Scientist: The target is a SelT/SelW/SelH family protein from Halosimplex: MTTVTLTYCVPCGFRERALDTQEAILTSLEGEIDRFELVMGDHGVFRVEVGDEIVFEKERDTFDVDAIVRNVRGEL

The starting binder is a nanobody: QVQLQESGGGLVQAGGSLRLSCAASGSVSSLNIRTWYRQAPGKQREWVATMNPYGELQYASSVEGRFTLSRDNAKNTVYLQMNSLKPEDTAVYYCNLDQDGIDYWGQGTQVTVSS

Predicted structure:
């Protein structure tokens, strides 16, 4: 079972970005994913995981939705 | 390209007040996220307050009721009014502007609250 998890900071106002990122991932990869989880967080978080593998994290990585999709694909 | 300039930090006695400013210049979009963080020595950076692109305000529970976030759109500046300051508020305060997923950070301004 392949789960993609997107965690985002609610008080930071990241909802629209989270939904756009989810749409980009699903547009390319929905046939390869069993579950997509949106997780409401705080403290500035914006993170994408495939299983236990972090493929994007705001404090480490520059936001680039195309790169996020490529990195998710690489972990499927 | 966006530049941020923080000001207003300093030394203050407990119970006192300070107002921090974060002026943004350069190619600033009207749809940006303005956030204050703080970091005390040896601790993780702590979220303090956020103004989302639509003007909605959110505060960490540790500062709610004491700190007030506001903005002056003509100057592209956000302010953090800090009242009833406590020694535990001592930290370097950083402003952040997030525009299109790109973070811009100020250099930080020291706030020291003496007992």
């Amino acid at each position: 079972m392949t789960t993609v998890t997107l965690t985002y900071c609610v008080p930071c106002g990241f909802r629209e970005r989270a939904l756009d990122t989810q749409e980009a991932i699903l547009t390319s990869l929905e046939g390869e994913i069993d579950r997509f989880e949106l997780v409401m967080g705080d403290h500035g978080v914006f993170r994408v995981e495939v299983g236990d593998e972090i493929v994007f994290e705001k404090e480490r990585d520059t936001f680039d939705v195309d790169a996020i999709v490529r990195n998710v694909r690489g972990e499927l | 390209q966006v530049q941020l300039q923080e000001s207003g930090g300093g030394l203050v006695q407990a119970g006192g007040s300070l107002r921090l400013s974060c002026a943004a210049s350069g190619s600033v979009s009207s749809l940006n996220i303005r956030t204050w963080y703080r970091q005390a020595p040896g601790k993780q950076r702590e979220w303090v307050a956020t103004m989302n692109p639509y003007g909605e305000l959110q505060y960490a529970s540790s500062v709610e009721g004491r700190f007030t976030l506001s903005r002056d759109n003509a100057k592209n500046t956000v302010y953090l009014q800090m009242n009833s300051l406590k020694p535990e508020d001592t930290a370097v305060y950083y402003c952040n502007l997030d525009q299109d997923g790109i973070d811009y950070w100020g250099q930080g301004t020291q706030v020291t609250v003496s007992s």

Where does it sit?

Colleague: On a site that includes the target's nonpolar P11, C12 and F14, acidic E16 and D20, and basic R17, plus loops carrying H43, K58 and F63. Numbering is sequential along each chain, not by antibody convention. Every structure and outcome here is a computed prediction, with nothing measured in a lab.

Scientist: Call the best design so far the template. What do the substitutions Y54S and D103T do to it?

Colleague: They give a predicted loss. Binder Y54 has no steady contact, but D103 in CDR3 forms a salt bridge with target K58, which neutral threonine cannot. The variant has no reliable pose, so its contacts are unknown.

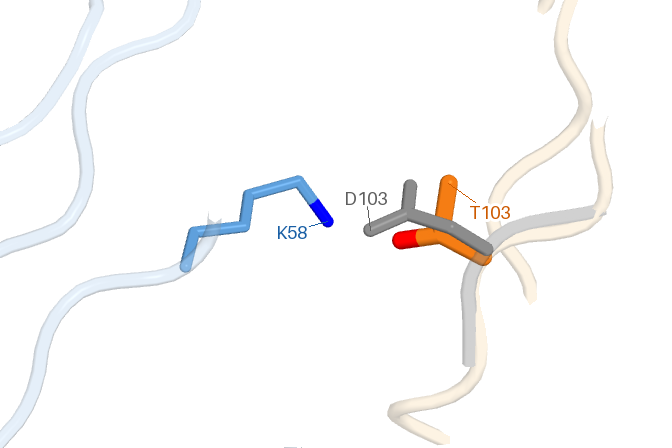
D103T near target K58, overlaid on the template's pose, with the old side chain gray, the new orange and target residues blue. Only one of the repeated predictions is pictured each time, with dashes for its possible hydrogen bonds; the text goes by what most predictions agree on, which may be fewer bonds.

Scientist: What about I33T, E56G, Q58Y and G101F?

Colleague: That is a poorer predicted binder, with no clear placement. In the template, binder I33 rests against target C12 and F14, and binder Q58 against target P11. Disturbing that packing may matter, but no substitution is isolated.

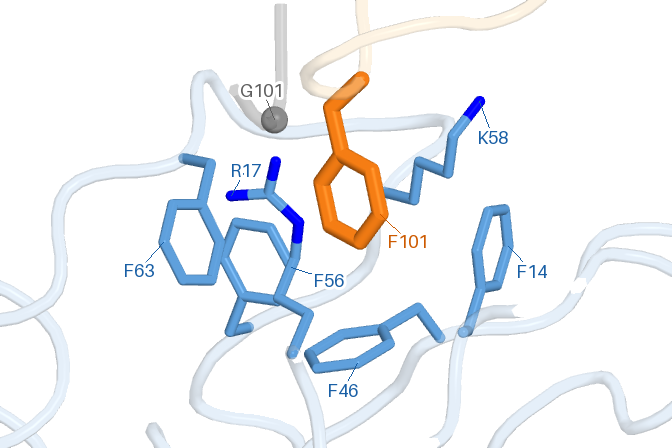
G101F among target residues including R17, K58 and F63.

Scientist: And G101D with D103V?

Colleague: They are predicted to diminish binding, and the pose is uncertain. Valine cannot pair with target K58, and an acid at binder position 101 apparently doesn't compensate.

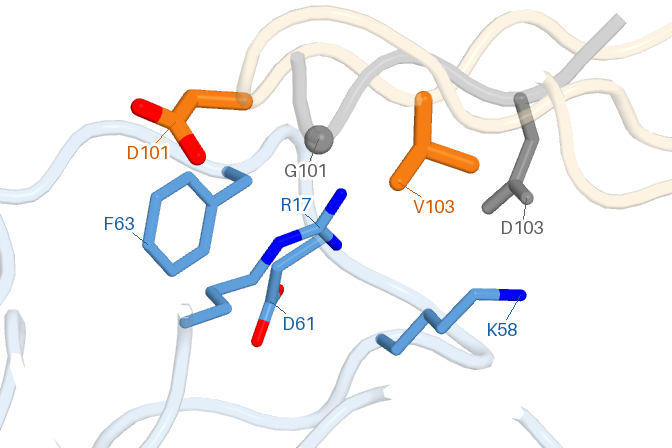
G101D and D103V with target R17, K58, D61 and F63.

Scientist: How do T50R and D98A fare?

Colleague: A predicted loss, without a dependable pose. Alanine removes the binder acid bridging target R17 and K58, while a long, charged arginine replaces the small threonine against target C12.

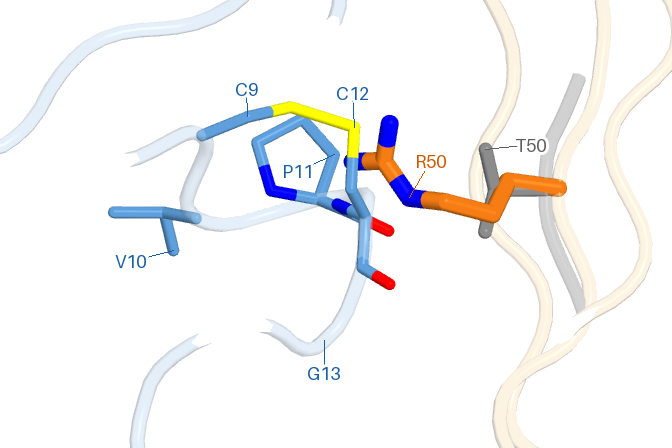
T50R on the template's pose, beside target P11, C12 and G13.

Scientist: And T50Y with D98E?

Colleague: Also a poorer predicted binder that cannot be placed. Glutamate keeps the charge facing target R17 and K58, so its extra length or the tyrosine's bulk may be responsible.

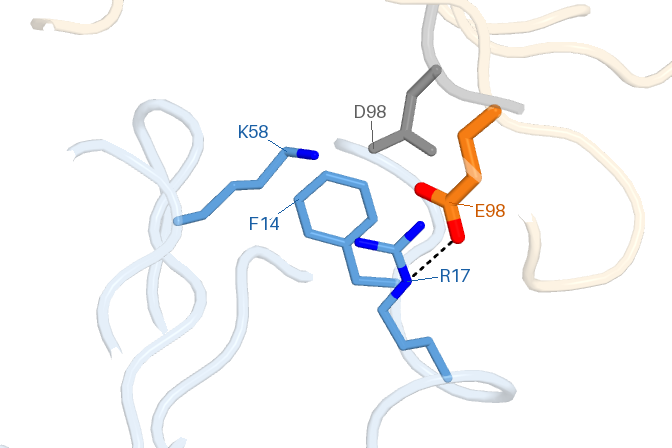
D98E with target F14, R17 and K58.

Scientist: What comes of Y54F and D103F?

Colleague: A predicted loss. No convincing pose emerges, possibly because phenylalanine offers target K58 no negative charge.

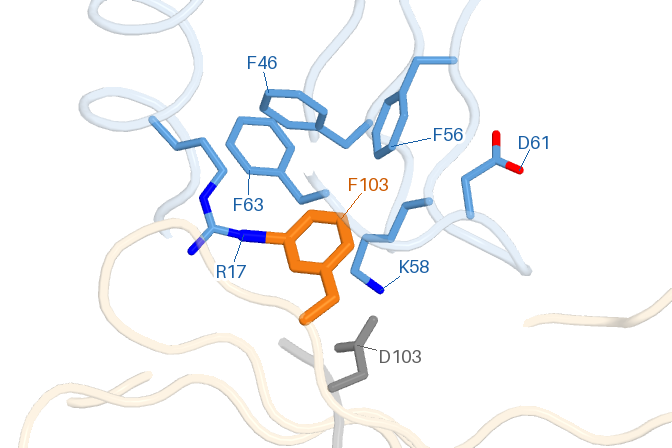
D103F among target residues including R17, K58 and F63.

Scientist: This round has L57T and D103E.

Colleague: They bring a large predicted gain and become the template. Binder position 57 makes no steady contact either way. E103 keeps the salt bridge to target K58 and, one carbon longer, also lies against target F63 and hydrogen-bonds to its backbone. The pose shifts, bringing binder I33, Y37 and Q44 into contact with target G13, K58 and E57 respectively. Glutamate's reach seems the likelier cause.

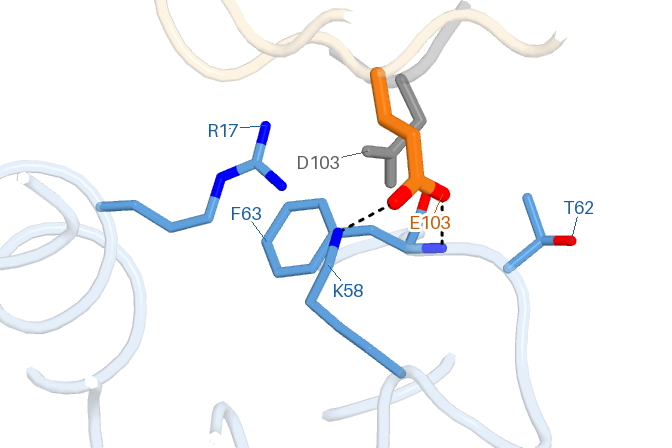
D103E with target R17, K58 and F63, the old binder overlaid on the new pose.

Scientist: What about T57L with Q58F?

Colleague: A far poorer predicted binder, its placement unresolved. Binder Q58 touches target P11 and hydrogen-bonds to the backbone of target H43. Phenylalanine cannot make that bond, though the reversal at 57 could also contribute.

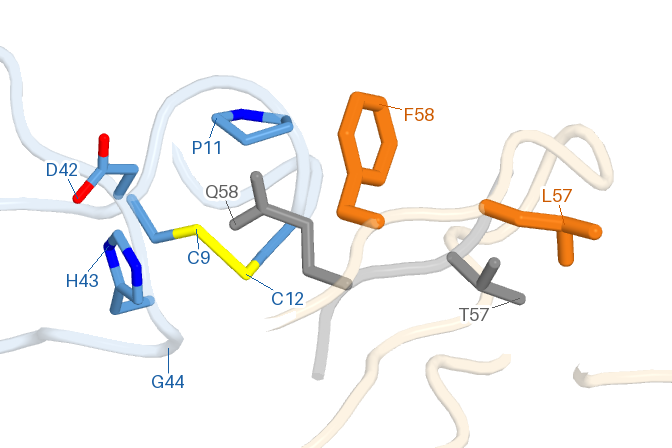
Q58F and T57L with target P11, D42 and H43.

Scientist: And Q58R with D98Y?

Colleague: They are predicted to diminish binding sharply. Binder R58 still meets target P11 but lacks the bond to target H43. Binder Y98 trades the salt bridge with target R17 for packing against target E16 and R17 and a hydrogen bond to D20. In the shifted pose, binder E103 pairs with target R17, but binder I33 leaves target G13 and F14.

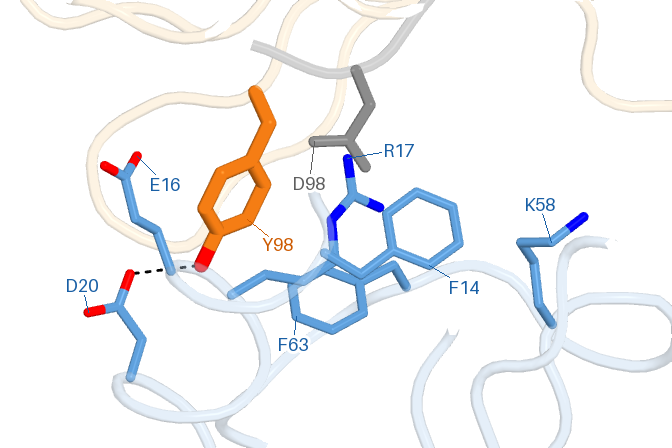
D98Y with target F14, E16, R17 and D20.

Scientist: How about Q58N and E103D?

Colleague: A large predicted loss. Both side chains shorten, keeping their contacts with target P11 and K58 but losing target H43 and F63. The pose shifts, and the contacts gained earlier by binder I33, Y37 and Q44 vanish although T57 remains. That suggests length matters as well as chemistry.

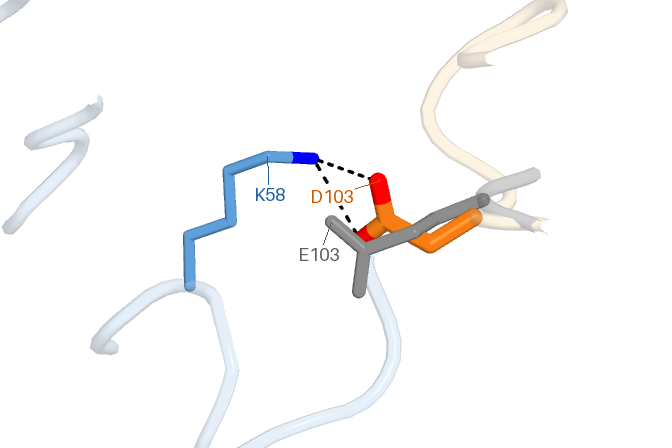
E103D with target K58, the old binder overlaid on the new pose.

Scientist: What do I33M, T50M, N52L and D98Q do?

Colleague: They make a far poorer predicted binder with no trustworthy pose. Leucine cannot reproduce binder N52's hydrogen bond to the target P11 backbone, and glutamine lacks the charge for target R17. The methionines may also disturb packing along target C12 to F14.

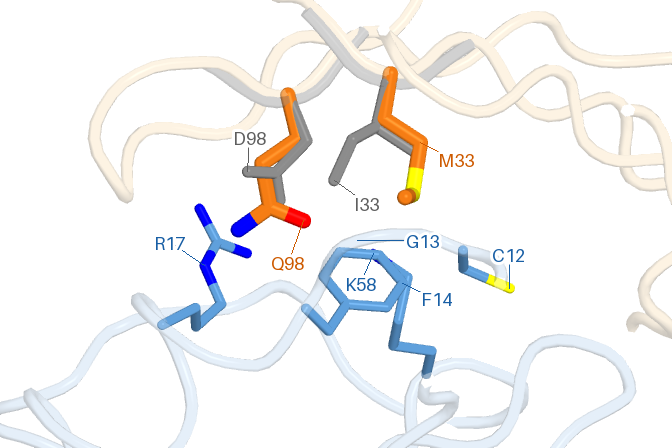
D98Q and I33M on the template's pose, with target G13, F14 and R17.

Scientist: And N52Y with D98N?

Colleague: A steep predicted loss, again without a settled pose. The same hydrogen bond and salt bridge are at stake, since asparagine has aspartate's size but no charge.

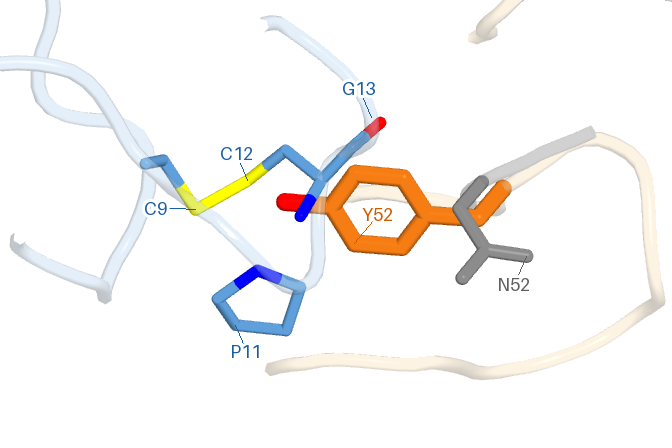
N52Y on the template's pose, beside target P11 and C12.

Scientist: What about N52Q and E103H?

Colleague: They are predicted to diminish binding greatly, leaving the pose undetermined. Glutamine may be too long for the bond to target P11, and mostly neutral histidine is an unlikely partner for target K58.

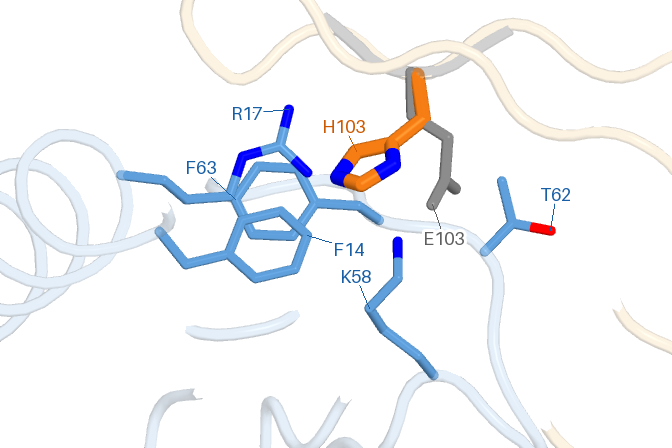
E103H on the template's pose, with target R17, K58 and F63.

Scientist: This round combines Y54E, E56K, G101A and I102R.

Colleague: It is a predicted gain, and all four enter the template. Binder G101 offers a backbone hydrogen bond to target R17, whereas alanine, with its added methyl, nestles against target E16 and D20. Binder positions 54 and 56 still lack steady contacts, and 102 still only grazes target R17. Binder Y37, R45 and N96 gain hydrogen bonds to target G44, E59 and K58 respectively, while binder I33 loses target G13 and F14, and binder Q44 loses target E57. No single substitution can take the credit.

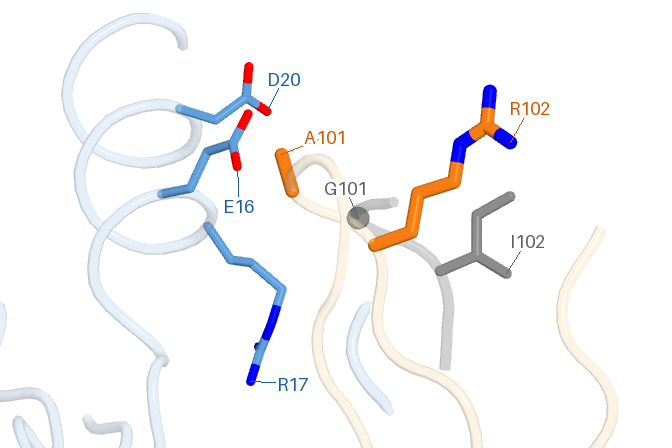
G101A and I102R with target E16, R17 and D20.

Scientist: And L31S with D100Y?

Colleague: Predicted binding is about unchanged, so the template stays. Binder position 31 has no steady contact either way. Tyrosine removes a binder acid close to target E16 and just brushes target R17. Contacts elsewhere come and go, perhaps cancelling out: binder I33 regains target G13 and F14, while the backbone bonds to target G44 and E59 disappear.

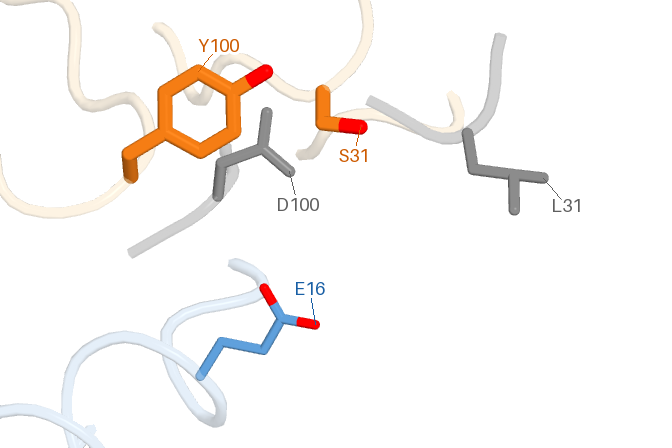
D100Y and L31S with target E16.

Scientist: How do I33L and D100N fare?

Colleague: They are predicted to boost binding, and both join the template. Binder L33 gives up isoleucine's contacts with target P11 and C12, N100 only skims target E16, and Q44 now meets target R60. Relieving repulsion from target E16 may help, but D100Y also removes that charge without a gain, so the contacts don't fully explain this.

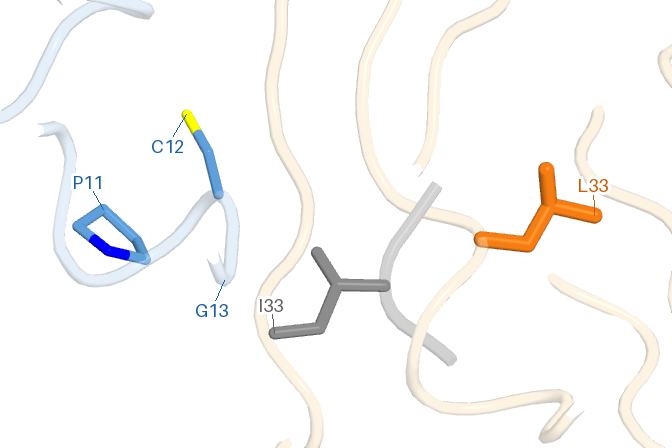
I33L with target P11, C12 and G13.

Scientist: What about K56G, Q58N, A101S and R102V?

Colleague: A large predicted loss, with no reliable placement. In the template, binder Q58 leans on target D42, and binder A101 on target E16 and D20. Shortening one and making the other polar may spoil those fits.

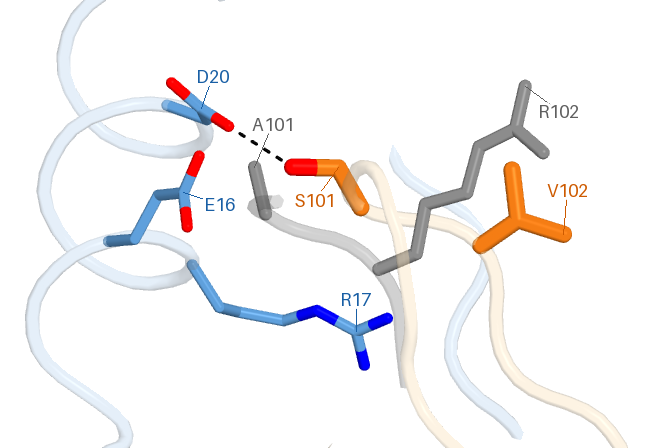
A101S and R102V with target E16, R17 and D20.

Scientist: And T35Y, D98W, N100L and A101G?

Colleague: A far poorer predicted binder, in a different pose. Binder Y35 and W98 both press against target R17, and W98 also reaches target D20, F63 and V65. Binder G101 bonds to the target V65 backbone, while binder L100 has no steady partner. These contacts apparently cannot replace the old arrangement, with its salt bridge from binder D98.

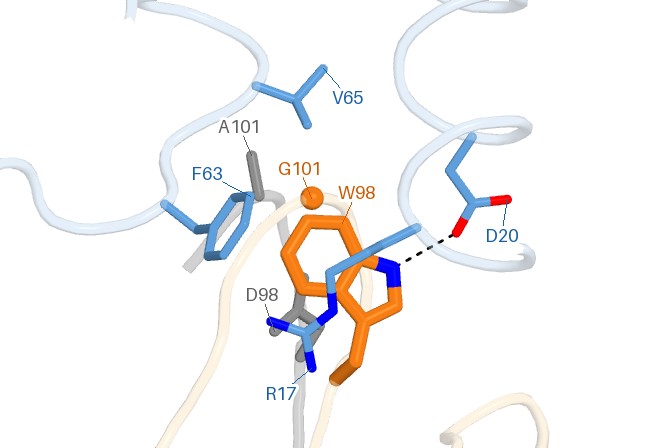
D98W and A101G with target R17, D20, F63 and V65, the old binder overlaid on the new pose.

Scientist: Which design is best overall?

Colleague: The one carrying I33L, Y54E, E56K, L57T, D100N, G101A, I102R and D103E, a far better predicted binder than the start, with a confidently modelled interface: QVQLQESGGGLVQAGGSLRLSCAASGSVSSLNLRTWYRQAPGKQREWVATMNPEGKTQYASSVEGRFTLSRDNAKNTVYLQMNSLKPEDTAVYYCNLDQNAREYWGQGTQVTVSS

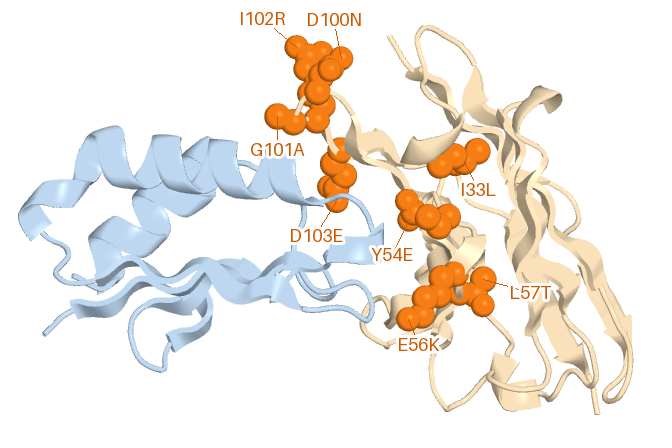
The final complex, target pale blue and binder pale orange, with side chains changed from the start as orange spheres.

Scientist: So what does this target want?

Colleague: The predictions favor two CDR3 acids facing target R17 and K58: aspartate at 98 and the longer glutamate at 103. Near target E16 and D20, they favor a small alanine at binder 101 and perhaps a neutral asparagine at 100. In CDR2, compact T50 and N52 cover the target's P11 and C12 patch, helped by CDR1's R34, while binder Q58 reaches target D42. The framework's aromatic Y37, W47 and W105, along with R45, hold the target's loops.

They disfavor removing either acid, enlarging binder positions 50, 52 or 98, and replacing Q58. Since substitutions always come in groups, each of these preferences is an inference.